# Fitting a nanobody to a strand of ApaG

An exposed beta strand poses a double chemical problem. Its backbone needs precisely aligned hydrogen-bond partners, while the side chains around it mix greasy and polar groups that a binder must also accommodate. On ApaG from Azoarcus sp., the site paired a serine- and threonine-rich strand with scattered valines, aromatic rings and an arginine.

Target sequence: MSKSETYRIEVEAVAEYVEAQSNPEDDHYVFAYNITIRNTGTVAARLVSRHWVITDGTGHVQEVHGQGVVGEQPLLAPGESFRYTSGSVLETAVGTMHGSYQMEASDGHRFDAPIPAFMLAMPRVLH

Starting nanobody: QWQLVESGGGLVQAGGSLRLSCTASGFTIRGADLGWYRQTAGNEREWVAWISPEGRTKYADSVKGRFTISRDNAKNTVYLQMNSLKPEDTAVYYCAAFDWLKGGTQFYMYWGQGTPVTVSS

Here is the predicted structure of the unmutated complex.
Amino acid sequence: MSKSETYRIEVEAVAEYVEAQSNPEDDHYVFAYNITIRNTGTVAARLVSRHWVITDGTGHVQEVHGQGVVGEQPLLAPGESFRYTSGSVLETAVGTMHGSYQMEASDGHRFDAPIPAFMLAMPRVLH
Amino acid sequence: QWQLVESGGGLVQAGGSLRLSCTASGFTIRGADLGWYRQTAGNEREWVAWISPEGRTKYADSVKGRFTISRDNAKNTVYLQMNSLKPEDTAVYYCAAFDWLKGGTQFYMYWGQGTPVTVSS
Repeated sequence: MSKSETYRIEVEAVAEYVEAQSNPEDDHYVFAYNITIRNTGTVAARLVSRHWVITDGTGHVQEVHGQGVVGEQPLLAPGESFRYTSGSVLETAVGTMHGSYQMEASDGHRFDAPIPAFMLAMPRVLH
Repeated sequence: QWQLVESGGGLVQAGGSLRLSCTASGFTIRGADLGWYRQTAGNEREWVAWISPEGRTKYADSVKGRFTISRDNAKNTVYLQMNSLKPEDTAVYYCAAFDWLKGGTQFYMYWGQGTPVTVSS
């Protein structure tokens, strides 16, 4: 059995613009993203830490490192999911995010769970 | 651990009023931004109202002039006063809290369980 089948975490991110807390006149754009983390592998794994790479519309990159998510380091058994909502502030109306979670399986094996790139975008009216 | 619990939903005739409450436990709302959202079956959750720690408010256009958000930090509670209700206001209403992280560029968002509101014609 390959390691990619044994140690497999799937991550889905869905972003939305937070109009109430944004102020485009001050280049302040707030985005929320709903994260679903599923263990599709065969071994339990704990989310230890997170790494985000956030790129704004000008190409400026911000990296975020932190322990856990929402104050937790969830242990995901095979087939389990964990959901949370987080968010970021950009200085531009568009940007992208990607990253990884640092995972530790119950057998001690450490691996990264990739977070596929997703767009942060303010809704716009086309002319 | 944040827990948000909504109450005050129910069945009401068009033109009527309801007051929703959302009480936090496990932490104080004093420094939090708070909001109300609503969701109808088969649709995405829609923002309704927001209130800052300082009491500044914003509303979606669809409820402006009819709904009022307020907070009572001593009771650890946020309210949504809904007046002149219309059938299109029928939804499950959720409160949310925005927990800003140090540095002010990141946050976590916490949701309540929801309280259903039905407005009959």

All structures here were computed rather than measured, so every effect on binding is a prediction. Residues are numbered sequentially along each chain, not by an antibody scheme.

In the starting model, the binder's CDR3 loop ran along target residues Thr85 to Val89, making backbone hydrogen bonds through Thr105, Phe107 and Met109. Binder residues Asp33, Trp47, Trp50, Lys58 and Phe98 gathered around the target's helical Ala20 and Gln21. Each mutant was built on the best design so far, called the template, and compared with it.

Mutant 1. T105W+F107M reduced predicted target engagement relative to the template. Binder Thr105 had bonded to the backbone of target Val89, while binder Phe107 had rested against the target's Val30, Ala32 and Gly87. The mutant could not be placed reliably, so its contacts were unknown and neither swap could be singled out. Both were dropped.

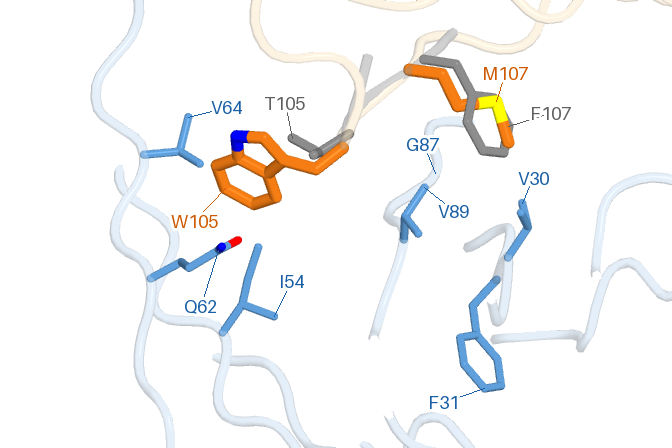
T105W+F107M near target Val30, Gly87 and Val89, with old side chains in gray, new ones in orange and target residues in blue. Throughout, dashed lines are the polar contacts of just the one model drawn; the text follows the consensus of the predictions, so the two can differ.

Mutant 2. Carrying Q106Y+Y108I, the binder was predicted to be severely impaired in binding. Its Gln106 had hydrogen-bonded to target Ser88. Its Tyr108 had bonded to the target's Arg50 and Val70 backbone while lying against Val69, Val70, Tyr84 and Ser86. No dependable arrangement emerged, though a branched isoleucine may be a poor substitute for a broad, flat ring.

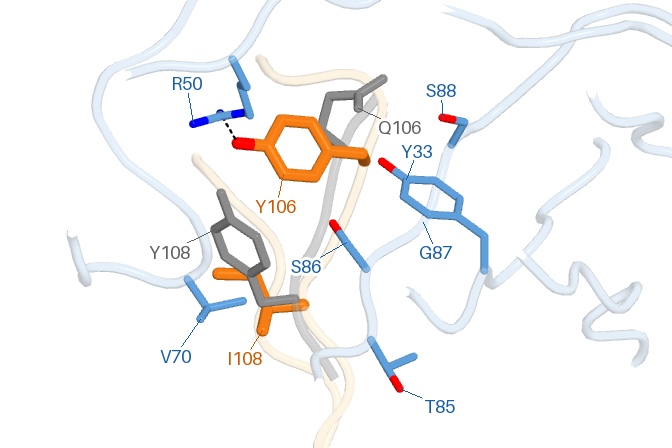
Q106Y+Y108I beside target Arg50, Val70, Ser86 and Ser88.

Mutant 3. After W100N+F107N, the binder was expected to bind far more loosely. Its Trp100 and Phe107 had both touched target Val30, with the tryptophan also reaching target Val89. The new complex was uncertain, but small polar asparagines would plausibly cover these valines less well than aromatic rings did.

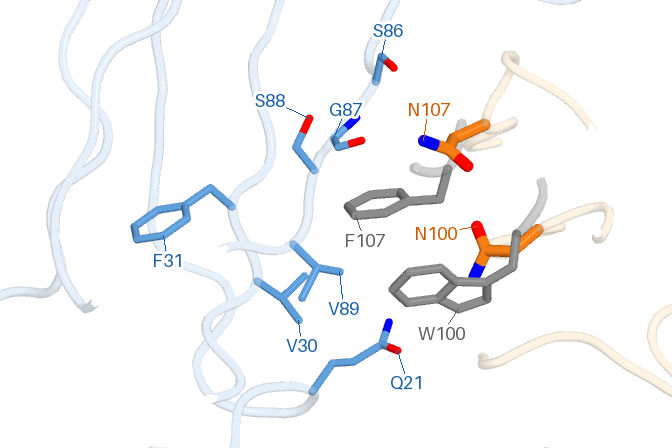
W100N+F107N, laid onto the template's pose, near target Val30, Gly87 and Val89.

Mutant 4. F98L+T105L stabilized the modelled complex and became the template. Binder Leu98 kept the contact with target Gln21 but gave up the one Phe98 had made with target Val18. Binder Leu105 preserved the backbone bond to target Val89, and binder Phe107 gained packing against target Ser86. Leucine may suit the neighboring valine better than threonine did, although the gain could have come from either swap.

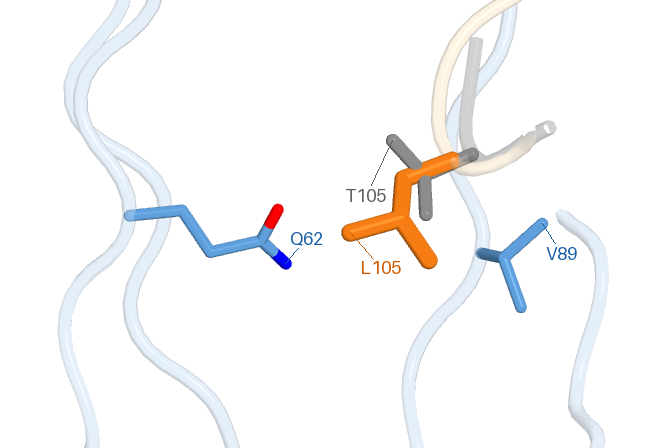
T105L beside target Gln62 and Val89.

Mutant 5. For F107K+Y110F, predicted binding was much lower. Binder Tyr110 had made no consistent contact, whereas Phe107 had sat against the target's Val30, Ala32 and Ser86 to Ser88. The model gave no trustworthy placement. A charged lysine on that partly nonpolar surface seemed the likelier culprit.

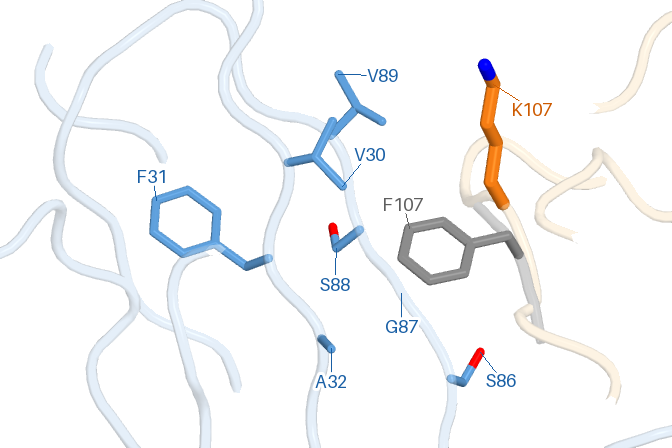
F107K among target Val30, Ala32, Ser86 and Gly87.

Mutant 6. The Q106E+M109E variant was computed to be a far worse binder than the template. Binder Glu106 formed a salt bridge with target Arg50, but lost glutamine's hydrogen bond to target Ser88 and its packing there and at target Val64. Binder Glu109 held target Thr85 as methionine had. Elsewhere, binder Leu105 reached target Ile54, and binder Tyr108 lost target Tyr84. The salt bridge perhaps could not repay the lost contacts and the cost of stripping water from the carboxylates.

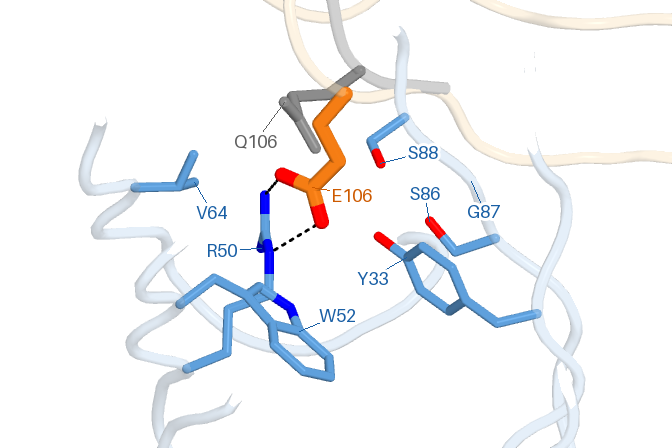
Q106E with target Arg50, Val64 and Ser88.

Mutant 7. L98D+G104D sharply reduced predicted engagement. Binder Leu98 had leaned on target Gln21, and binder Gly104 had only grazed target Val89. With no reliable structure for the mutant, added negative charge, lost packing and the loss of glycine's flexibility all remained possible causes.

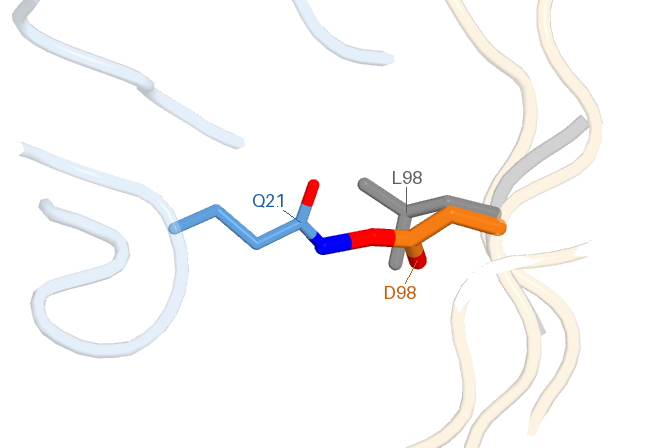
L98D next to target Gln21.

Mutant 8. With G104S+F107I, the binder was greatly impaired in modelled binding. Its Gly104 had been marginal to the interface, while Phe107 had lain across target Val30 and the strand around Gly87. The new contacts could not be established. If position 107 was responsible, hydrophobicity alone was not enough there and shape mattered too.

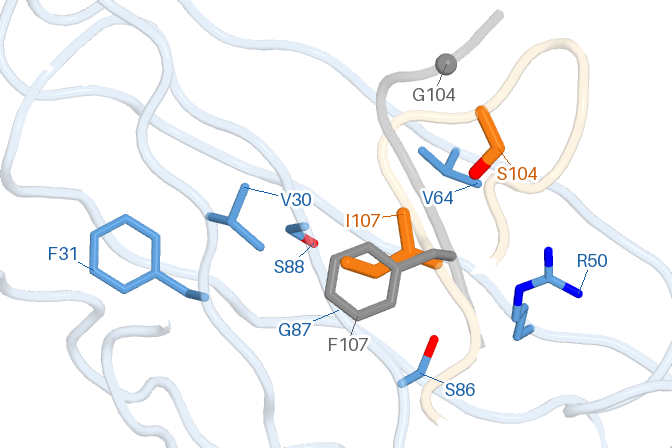
G104S+F107I near target Val30, Ser86, Gly87 and Ser88.

Mutant 9. After F107Y+M109T, much looser binding was predicted, and the binder found no convincing position. Its Met109 had packed against target Thr85 and bonded to that residue's backbone. Tyrosine's hydroxyl might not have fitted where binder Phe107 had met target Val30 and Ala32, but the shorter threonine could equally have been at fault.

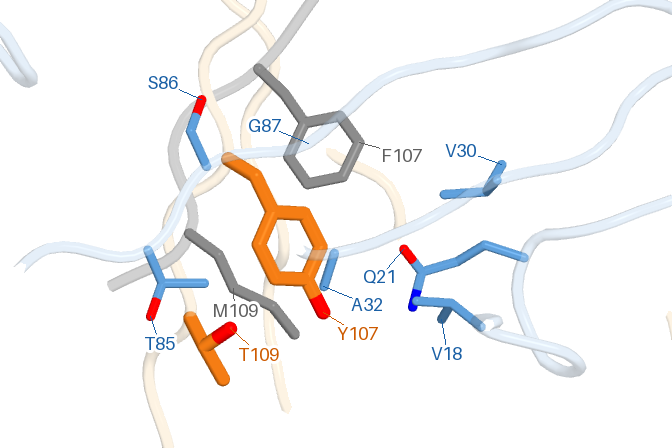
F107Y+M109T beside target Val30, Ala32 and Thr85.

Mutant 10. D33Q+M109Y destabilized the computed complex. Binder Gln33 added a hydrogen bond to target Gln21, which Asp33 had simply touched. Binder Tyr109 kept the contacts with target Thr85 and also reached target Ala32. Meanwhile, binder Phe107 lost Ala32 and binder Trp50 lost target Ala20, suggesting that the new contacts came at the expense of established ones.

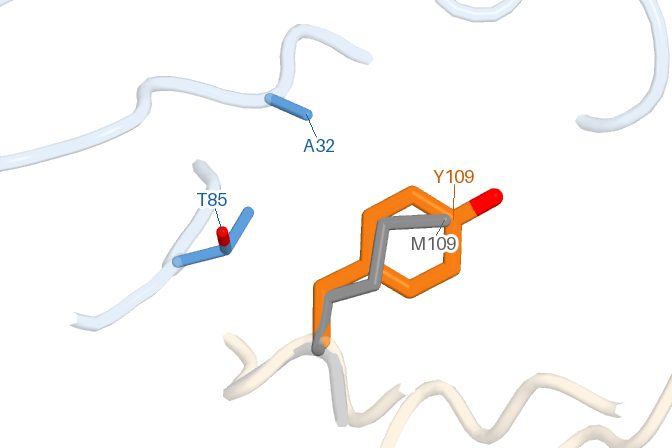
M109Y with target Ala32 and Thr85.

Mutant 11. For I29F+Y108F, predicted binding was much higher, and this mutant became the template. Binder Phe108 gave up tyrosine's hydrogen bond to target Arg50 and packed against that arginine instead, still touching the target's Val69, Val70, Tyr84 and Ser86. Binder Phe107 lost its contact with target Ser88. A plain ring at 108 may suit this largely nonpolar patch because it has no hydroxyl to desolvate. Binder position 29 made no lasting target contact before or after, though an indirect contribution could not be excluded.

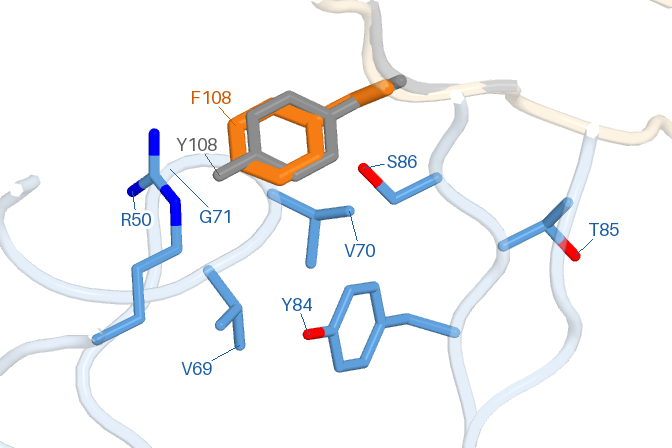
Y108F among target Arg50, Val69, Val70, Tyr84 and Ser86.

Mutant 12. The L101Y+F108S variant was a far worse predicted binder than the template. Binder Tyr101 settled against target Arg50, which Leu101 had only brushed. Binder Ser108, however, reached only target Val70. The new contact apparently could not make up for leaving most of the ring's patch uncovered.

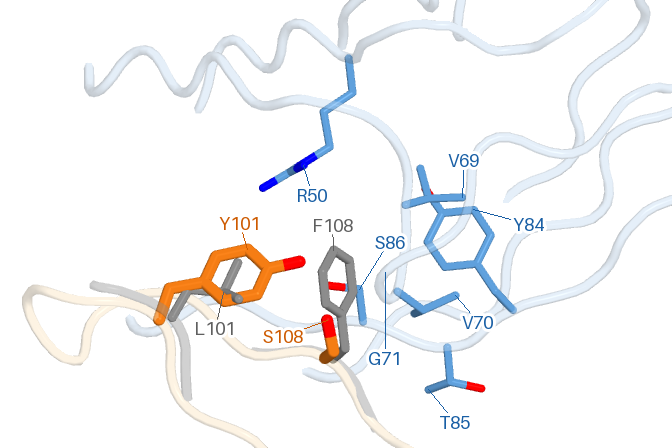
L101Y+F108S near target Arg50, Val69, Val70 and Tyr84.

Mutant 13. L101W+Q106L strongly reduced modelled engagement. Binder Trp101 packed against target Arg50 and Val64, going beyond leucine's glancing contact. Binder Leu106 kept glutamine's packing on target Val64 and Ser88 but could not hydrogen-bond to the serine, and binder Leu105 lost its packing on target Val89. The missing bond, crowding by tryptophan, or both may explain the drop.

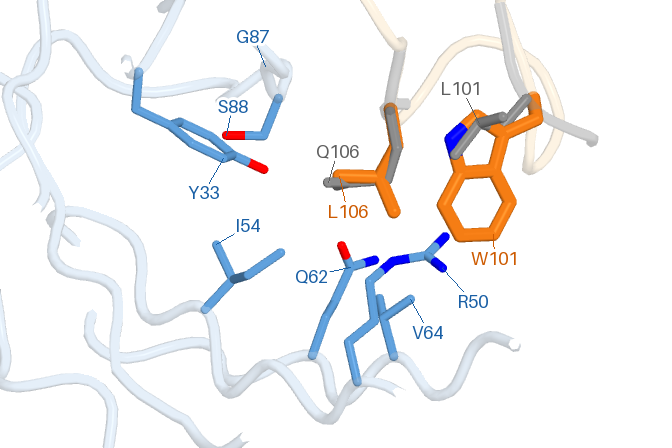
L101W+Q106L beside target Arg50, Val64 and Ser88.

Mutant 14. Carrying L105Y+F107H, the binder was expected to be heavily impaired in binding. Its Leu105 had both touched target Val89 and bonded to its backbone, while Phe107 had covered the target's Val30, Ser86 and Gly87. The mutant's placement was unresolved. Histidine may have been too polar for that surface, or tyrosine too bulky beside the valine.

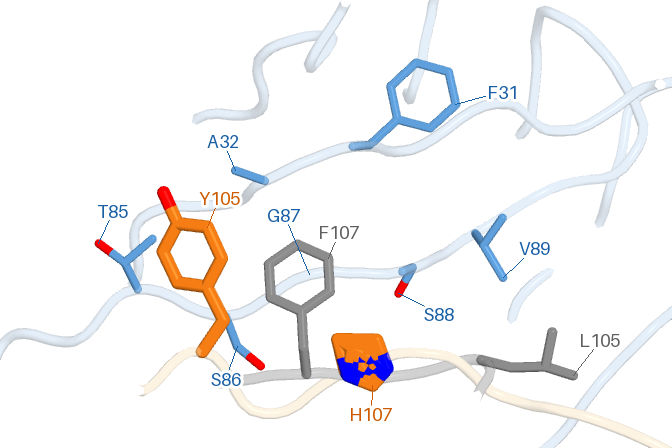
L105Y+F107H along target Ser86, Gly87, Ser88 and Val89.

Mutant 15. After D33I+F108E, the binder was predicted to hold on far more loosely. Its Ile33 touched target Gln21 without the hydrogen bond that Asp33 made in this template. Binder Glu108 touched target Val70 and bonded to its backbone but abandoned the rest of the patch, forming no salt bridge with target Arg50. Binder Trp100 and Phe107 gained packing on target Val30 and Phe31 respectively, while binder Leu98 and Leu105 lost theirs on target Gln21 and Val89. Loss of the ring was again a plausible cause.

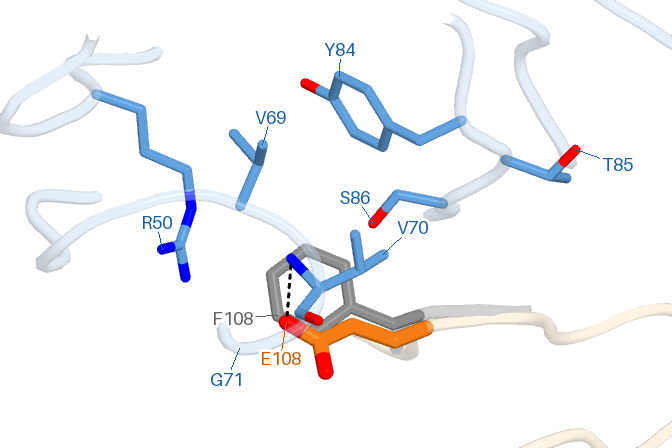
F108E among target Arg50, Val69, Val70 and Tyr84.

The best design overall was mutant 11, which carried F98L+T105L and I29F+Y108F. It was predicted to bind far better than the starting nanobody, and its interface was modelled with confidence.

Final sequence: QWQLVESGGGLVQAGGSLRLSCTASGFTFRGADLGWYRQTAGNEREWVAWISPEGRTKYADSVKGRFTISRDNAKNTVYLQMNSLKPEDTAVYYCAALDWLKGGLQFFMYWGQGTPVTVSS

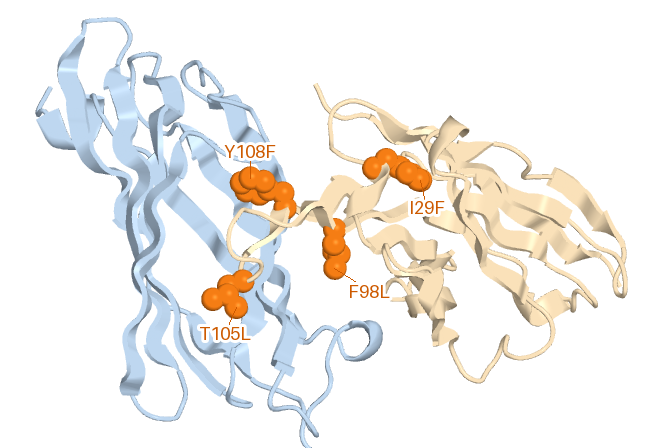
The whole final complex, with the target in pale blue, the binder in pale orange and side chains that differ from the start as orange spheres.

The predictions favored a binder whose CDR3 paired with the ApaG strand, with the backbones of binder positions 105, 107 and 109 bonded to target Val89, Gly87 and Thr85. On that frame, they favored phenylalanine at 107 over target Val30, and phenylalanine at 108 against the target's Arg50, Val69, Val70 and Tyr84. Glutamine at 106 supplied a neutral hydrogen-bond partner for target Ser88, while leucine at 105 and methionine at 109 gave nonpolar packing. Binder Trp100, Tyr110 and Trp111 added flanking contacts, and Asp33, Trp47, Trp50, Lys58 and Leu98 held the target's Ala20 and Gln21.

Because swaps always came in pairs, these preferences at single positions are inferences. With that caution, the predictions argued against replacing binder Phe107 or Gln106, removing the ring at 108, placing large aromatics at 101 or 105, or adding charge to the contacting face of CDR3. They favored keeping the strand pairing and nonpolar cover intact over gaining a new salt bridge or hydrogen bond.